# A nanobody against the helical face of Cmr5

The surface this nanobody covers on Cmr5, a CRISPR type III-B/RAMP module-associated protein from a Bacillota bacterium, is mainly helical. A helix near the N-terminus, largely polar, lies beside a more aromatic one near the C-terminus, with loops at the edges. None of these binders has been made or assayed, so every structure and binding effect here is a prediction.

Target sequence: MAHNTIKRSADQKRAEFCLNRINEYANRDSAWQDNYVSYVKSLPATILICGLGQAMASLLAKPGRDEGKPHGQLYRDIKLWLCGDEGIFPGQGNLMTALTASDMGTYLQAQAESLSLLIWLKKFATAFLGKAGGKVE

Starting nanobody: QVQLVESGGGLVQAGGSLRLSCVVSGSTEGPGLSGWYRQAPGKQRELVAAISARGRIFYVDSVKGRFTISKDNAKKTVYLQMNSLKPEDTADYFCNLFFHRENPMQVWGQGTQVTVSS

Structure prediction before any mutation:
């Protein structure tokens, strides 16, 4: 009941969240940033092909997620958004548990929300991180 | 405590220009990523432009070519030069600055009103 009545963040709230995340990564070394950008650019297609659950599990399966590697941080960014107080799974401490326990409707909402968030995350990562960043004149 | 003070808003005719300033005080560091947002009455706050500590810039499409974001790290100030203003640009304008060593790390200003008359 409560999760179905929580209004999804407006597109501008997604942008604010993503800009905050990117600000935190801008001080990481350049190789870290390049890898994060690469993961962010590929994740939407992976979600569309394999579904959100498998895409998130693939990020977790890679070595070094607990050591602050870019794929682990990308997983945590999606988790923070979806499991935040205004998210699809408010207050959930484990995203994979929430996804596997959710009904089809809620799962598809989480997938759609993740894709919407990734539009902004990709834009800002491309603009501000790694070699791909640049000014817009 | 870190504080942001926006200034430079006002009433201007369509086609005119305004320069907004966002001055930070109470901080031991300059801002990292900085942004200008706007909120028209009854609407959601929306991003207008952002600039990184290294000077990389992002604009939303509706302001590209008309607005210029810049900063002066020595003065701890972020600017938004707004040219060719349209009535649709009427809103409260807020700066949002990110810091790395402050608490809170994200700080909002109180806003400055821009009104563009036809």
């Amino acid at each position: 009941m409560a999760h179905n009545t929580i209004k999804r963040s407006a597109d501008q709230k997604r942008a604010e969240f993503c800009l905050n995340r990117i600000n935190e990564y801008a001080n990481r070394d350049s190789a870290w940033q390049d890898n994060y950008v690469s993961y962010v650019k590929s994740l939407p297609a992976t979600i569309l092909i394999c579904g959100l659950g498998q895409a998130m599990a693939s990020l977790l399966a890679k070595p070094g997620r607990d050591e602050g590697k870019p794929h682990g941080q990308l997983y945590r960014d999606i988790k923070l958004w979806l499991c935040g107080d205004e998210g699809i799974f408010p207050g959930q401490g484990n995203l994979m548990t929430a996804l596997t326990a959710s009904d089809m409707g809620t799962y598809l909402q989480a997938q759609a929300e993740s894709l919407s968030l990734l539009i902004w995350l990709k834009k800002f990562a491309t603009a501000f991180l790694g070699k791909a960043g640049g000014k817009v004149e | 405590q870190v504080q942001l003070v926006e200034s430079g808003g006002g009433l201007v005719q369509a086609g005119g220009s305004l320069r907004l300033s966002c001055v930070v005080s109470g901080s031991t560091e300059g801002p990292g990523l900085s942004g200008w947002y706007r909120q028209a009455p009854g609407k959601q706050r929306e991003l207008v432009a952002a600039i990184s500590a290294r000077g990389r810039i992002f604009y939303v499409d509706s302001v590209k070519g008309r607005f210029t974001i810049s900063k002066d790290n020595a003065k701890k100030t972020v600017y938004l030069q707004m040219n060719s203003l349209k009535p649709e640009d009427t809103a409260d304008y807020f700066c949002n600055l990110f810091f790395h060593r402050e608490n809170p790390m994200q700080v909002w200003g109180q806003g400055t009103q821009v009104t563009v008359s036809s």

Numbering is sequential along each chain and follows no antibody scheme. At the outset, the binder's CDR1 and CDR3 face target L19, N23 and their neighbors, CDR2 covers target F124 and F128, and the framework meets target Q12 and E16. Each round mutates the baseline, the best design so far.

## Round 1: L33I

With L33I in CDR1, predicted affinity increases greatly. The leucine sits against target L19, N23 and F128, with a backbone hydrogen bond to N23. Isoleucine keeps all of this and also reaches target I22, so its branched shape probably fits this hydrophobic patch between the helices better. Binder R56 also picks up a hydrogen bond to the target G133 backbone. L33I enters the baseline.

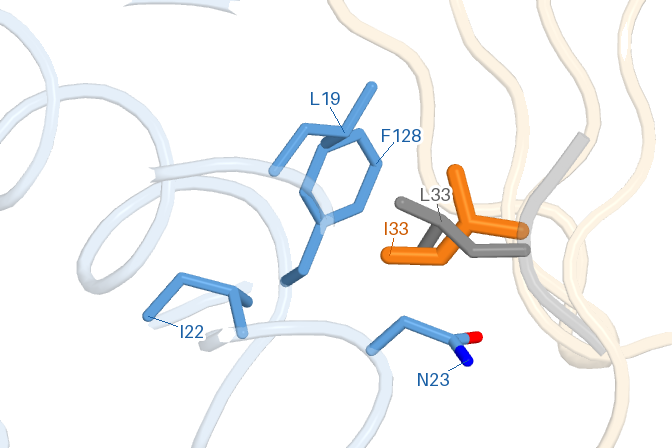
L33I beside target L19, I22, N23 and F128, with the old side chain gray, the new one orange and target residues blue. Each close-up shows one of several predicted models, with close polar atoms joined by dashes; the text counts only contacts that most of the models share.

## Round 2: F98A

F98A, in CDR3, gives a much lower predicted affinity. The phenylalanine lies across target L19, N20 and N23, whereas alanine reaches only N23. New contacts elsewhere, including a hydrogen bond from binder Q106 to target N20, apparently cannot replace the ring's coverage of the helix. F98 stays.

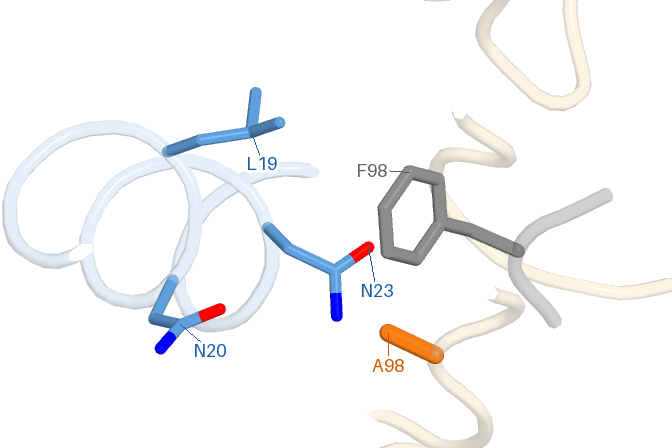
F98A with target L19, N20 and N23.

## Round 3: R101W

The CDR3 mutant R101W is predicted to bind more weakly. Neither side chain makes a lasting contact with the target. Binder R56 loses its bond to target G133, but the contacts offer no direct explanation, and the baseline stands.

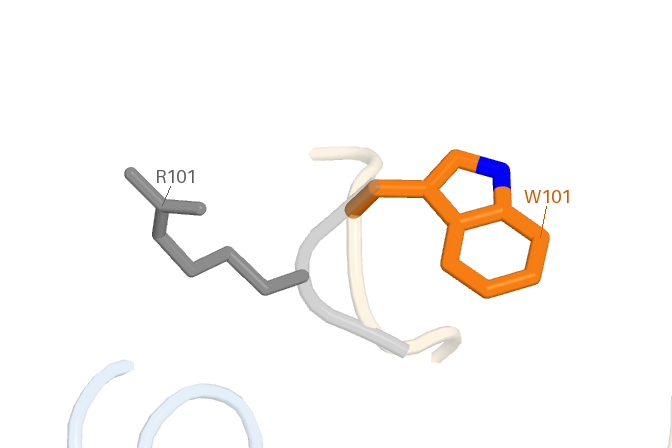
R101W, with the old binder laid onto the new pose and no target residue near enough to draw.

## Round 4: H100R and M105A

When H100R and M105A are combined in CDR3, predicted affinity decreases. The histidine is hydrogen-bonded to target N27, while arginine rests against it without that bond. Binder position 105 stays clear of the target as either residue. The cost could come from the lost bond or from an altered loop, and neither mutation is kept.

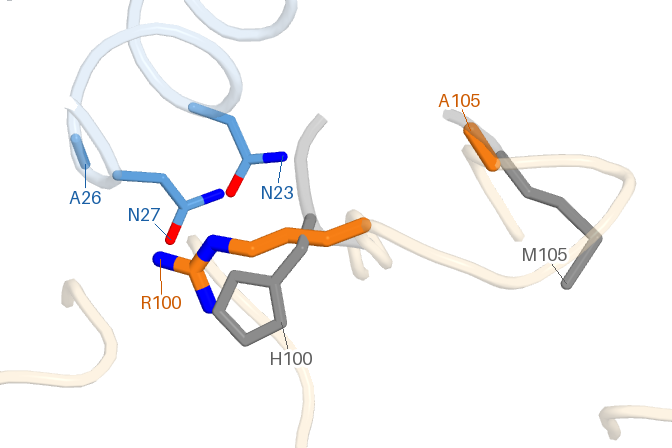
H100R and M105A near target N23, A26 and N27, with the old binder laid onto the new pose.

## Round 5: S52V, F58Y and H100Y

S52V and F58Y in CDR2, together with H100Y in CDR3, make predicted affinity far lower. In the baseline, S52 touches target F128, H100 bonds to target N27, and F58 nestles among target W120, K123, F124, A127 and F128. The variant cannot be placed reliably on the target, so there are no new contacts to compare. A hydroxyl may be unwelcome in the largely nonpolar site around F58, but any of the three could be responsible. All are dropped.

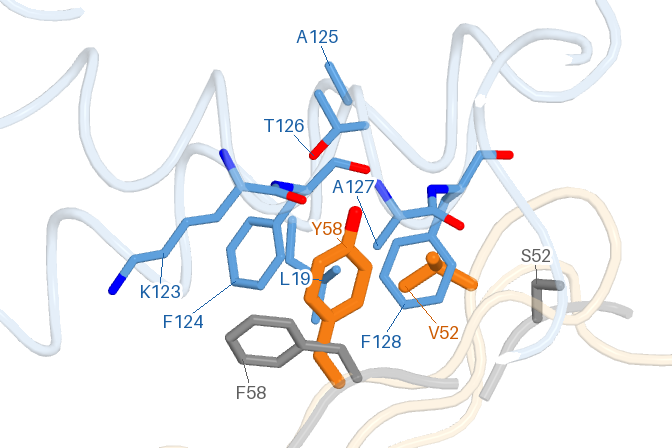
F58Y and S52V near target L19, K123, F124, A127 and F128, with the variant laid onto the earlier design's pose.

## Round 6: I33Y and F58Y

For I33Y plus F58Y, predicted affinity decreases sharply, and again no dependable complex emerges. Tyrosine may be too bulky for the space I33 fills beside target L19, I22 and F128. F58Y is also shared with the previous round, though neither round isolates it. The baseline is unchanged.

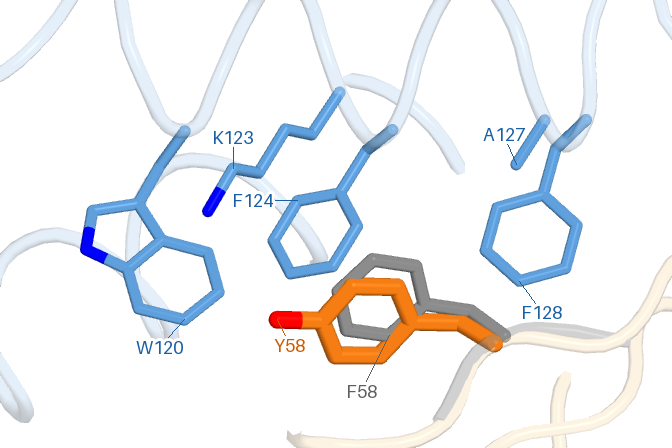
F58Y among target W120, K123, F124, A127 and F128, with the variant laid onto the earlier design's pose.

## Round 7: F98P and R101G

Pairing F98P with R101G yields a design predicted to bind more weakly. Proline, like alanine, keeps target N23 but gives up L19 and N20. Binder G101 adds a backbone hydrogen bond to target E24. The pair is discarded, and the result is consistent with position 98 needing a large side chain.

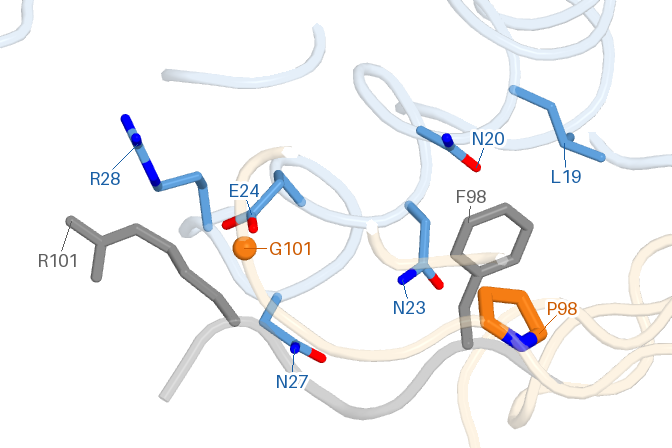
F98P and R101G with target L19, N20, N23, E24 and N27.

## Round 8: A50F and R56F

With A50F and R56F in CDR2, predicted affinity is much lower. Both original residues touch target F128, and R56 also bonds to the target G133 backbone. The variant's binding position is uncertain. A ring at 50 may crowd F128, and one at 56 cannot make arginine's side-chain hydrogen bonds. Neither is retained.

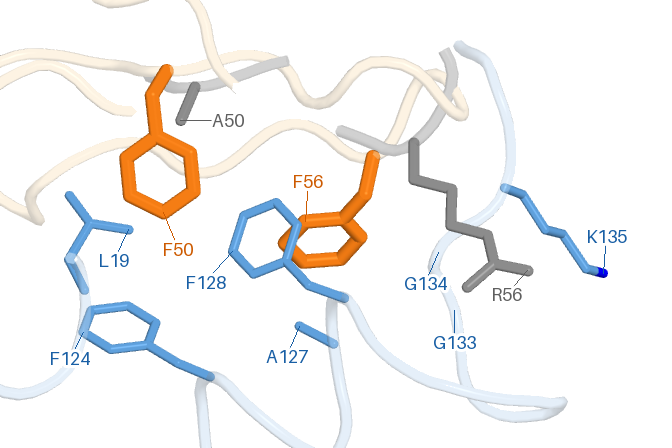
R56F and A50F near target F124, A127, F128 and G133.

## Round 9: G32N, N103I and P104G

G32N in CDR1, with N103I and P104G in CDR3, brings a large decrease in predicted affinity. Where glycine only grazes target N23, asparagine hydrogen-bonds to it. Binder I103 and G104, at positions previously clear of the target, reach target E24 and brush N20, respectively. However, binder I33 loses target I22. One possibility is that replacing glycine strains CDR1 by more than the new bonds repay. The set is rejected.

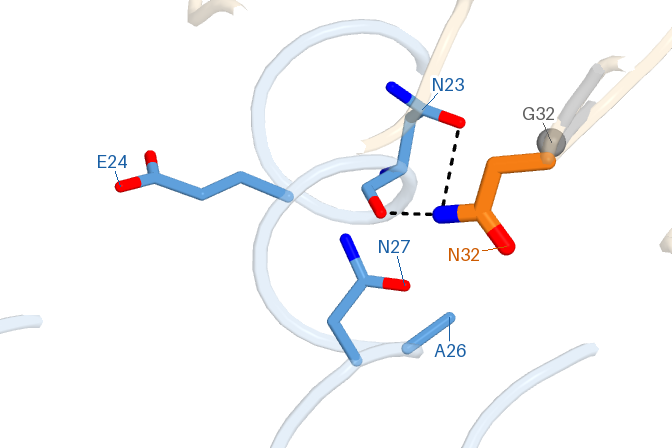
G32N with target N23, E24, A26 and N27.

## Round 10: I57P

I57P, in CDR2, leaves predicted affinity essentially unchanged. Both residues merely skim target F128, suggesting a tolerant position. Binder Q44 gains a bond to the target S9 backbone, while R56 loses its bond to target G133, which therefore seems dispensable. The baseline keeps isoleucine.

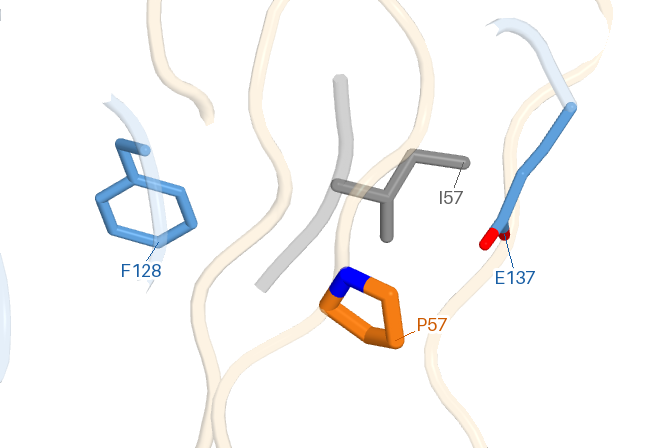
I57P with target F128 and E137.

## Round 11: G55L and E102G

After G55L in CDR2 and E102G in CDR3, predicted affinity is higher. Neither position holds a contact with the target, before or after. Binder R56, however, leaves target G133 and bonds to the backbone of target T126, A127 and L129, where carbonyls at the helix end should suit a guanidinium group. Binder I33 loses target I22. The benefit may be indirect, through loop shape, and cannot be assigned to either mutation. Both join the baseline.

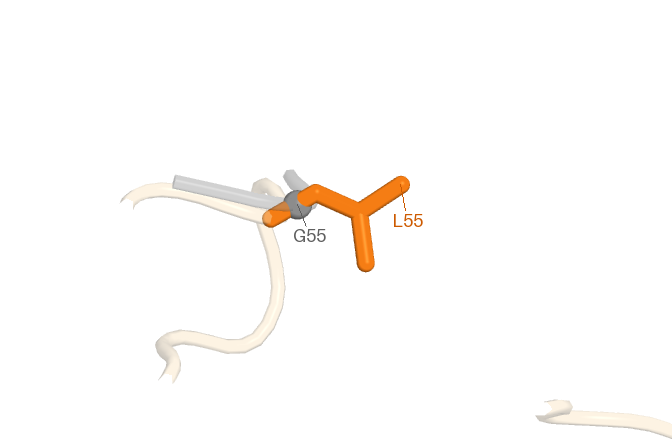
G55L, with no target residue near enough to draw.

## Round 12: R56E and F58W

The double mutant R56E, F58W is predicted to bind far more weakly, with no trustworthy placement on the target. Glutamate cannot donate the hydrogen bonds that R56 makes to the target backbone, and tryptophan may overfill the F58 site beside target W120 and F124. Either could explain the loss, and both are set aside.

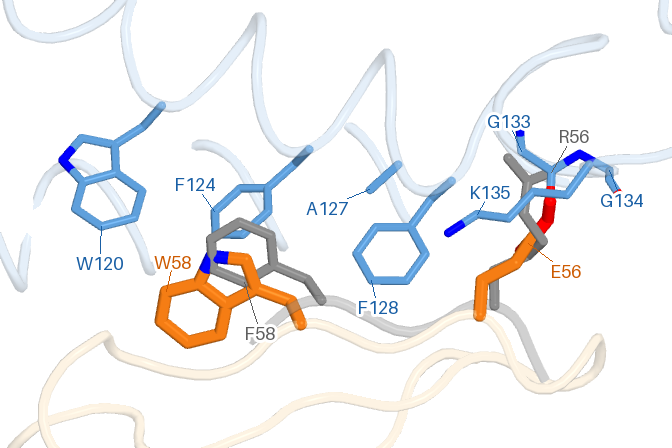
R56E and F58W near target W120, F124, A127 and F128.

## Round 13: H100R

With H100R alone, predicted affinity stays about the same. In this baseline the histidine just brushes target N23, and arginine instead makes a backbone hydrogen bond to target N27. The baseline does not change. This hints that M105A contributed to the loss in round 4, although the histidine then had a bond to lose.

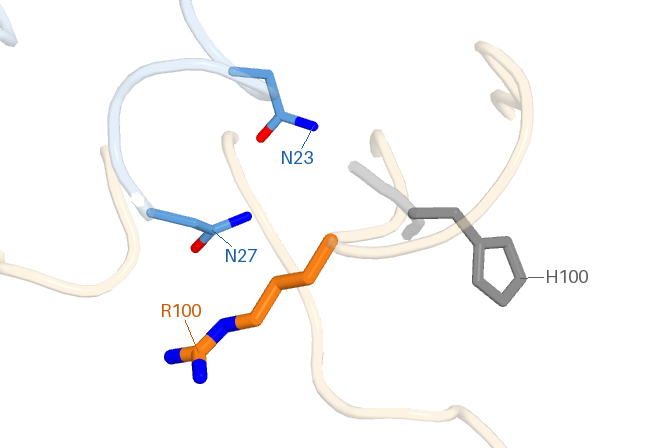
H100R with target N23 and N27.

## Round 14: I57T, H100R and P104G

Combine I57T, H100R and P104G, and predicted affinity increases. Binder position 57 trades a contact with target V136 for light ones with A127 and F128, and R56 loses its bonds to target T126 and A127. CDR3 now uses its backbone to bond along the polar helix: R100 to target N27, N103 to E24, and the previously detached position 104 to N20 and E24.

Replacing proline frees a backbone NH and adds flexibility, which plausibly lets the loop settle. Still, P104G is not isolated here, and it also appeared in round 9's loss. All three are carried forward.

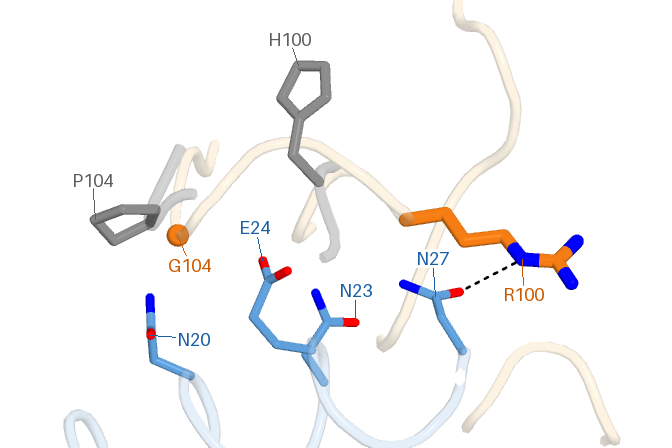
H100R and P104G with target N20, N23, E24 and N27, with the old binder laid onto the new pose.

## Round 15: G32N, S52N and N103I

Predicted affinity for the G32N, S52N and N103I variant is lower. Binder positions 32 and 52 keep much the same contacts with target N23 and F128. Isoleucine at 103 gives up the backbone bond to target E24 and lies against target F17 and L80, while binder R100 and G104 lose their bonds to target N27 and N20. The hydrophobic side chain may draw CDR3 out of position. None is adopted.

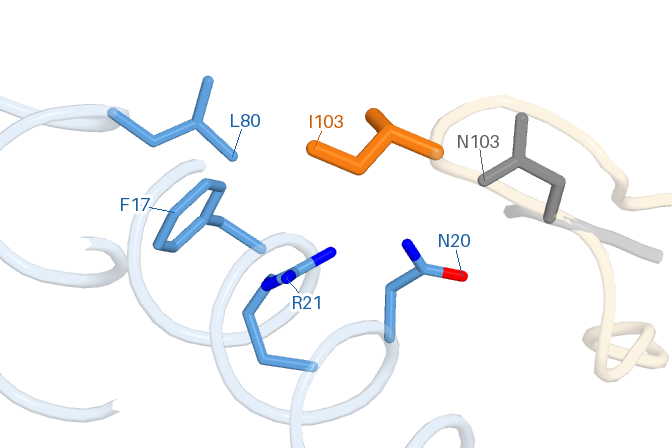
N103I with target F17, N20, R21 and L80, with the old binder laid onto the new pose.

## Round 16: G32N and M105A

G32N with M105A leads to a steep decrease in predicted affinity. Asparagine again adds hydrogen bonds that glycine lacks, here to target N27 and the N23 backbone, and position 105 remains out of contact. Yet binder N103 and G104 lose their backbone bonds to target E24 and N20. Either mutation might unsettle CDR3, and the baseline is retained.

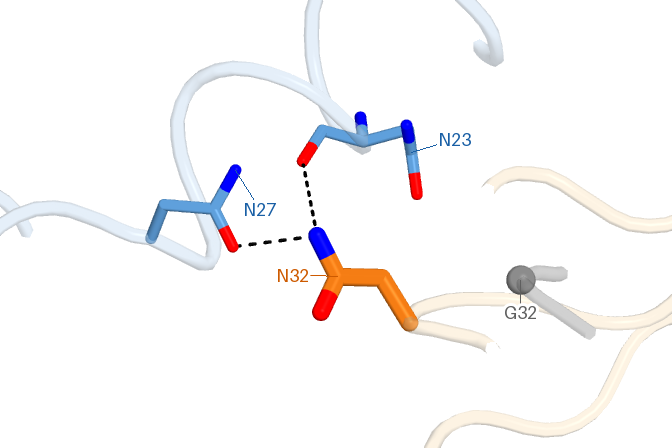
G32N with target N23 and N27.

## The final design

The best design is that of round 14, carrying L33I, G55L, I57T, H100R, E102G and P104G. It is predicted to bind far more tightly than the starting nanobody, and its interface is modelled with confidence.

Final nanobody: QVQLVESGGGLVQAGGSLRLSCVVSGSTEGPGISGWYRQAPGKQRELVAAISARLRTFYVDSVKGRFTISKDNAKKTVYLQMNSLKPEDTADYFCNLFFRRGNGMQVWGQGTQVTVSS

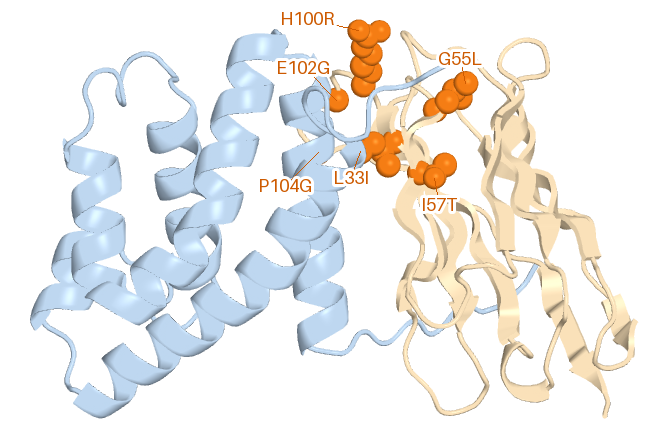
The final complex, with the target pale blue, the binder pale orange and side chains that differ from the start as orange spheres.

## What this target wants

The predictions favor a closely fitted hydrophobic center. Isoleucine at binder 33, against target L19, I22 and F128, and phenylalanine at 98, across L19 and N20, have the clearest support from single mutations. They also favor keeping F58 in the target's aromatic patch and small residues at 50 and 52 beside F128, though those positions changed only in combinations.

Around the edge, the favored design has arginine at 56 to bond with the target backbone, and a CDR3 with glycines at 102 and 104 whose own backbone meets target N20, N23, E24 and N27. Binder framework residues Y37, R45 and L47, never varied, hold target E16 and Q12, with R45 forming a salt bridge to E16.

The predictions argue against shrinking F98, putting tryptophan at 101 or adding bulk in the center. Every variant containing G32N, N103I or M105A also has lower predicted affinity, although none of these was tried alone. Extra hydrogen bonds do not appear to help when they come at the expense of the existing fit.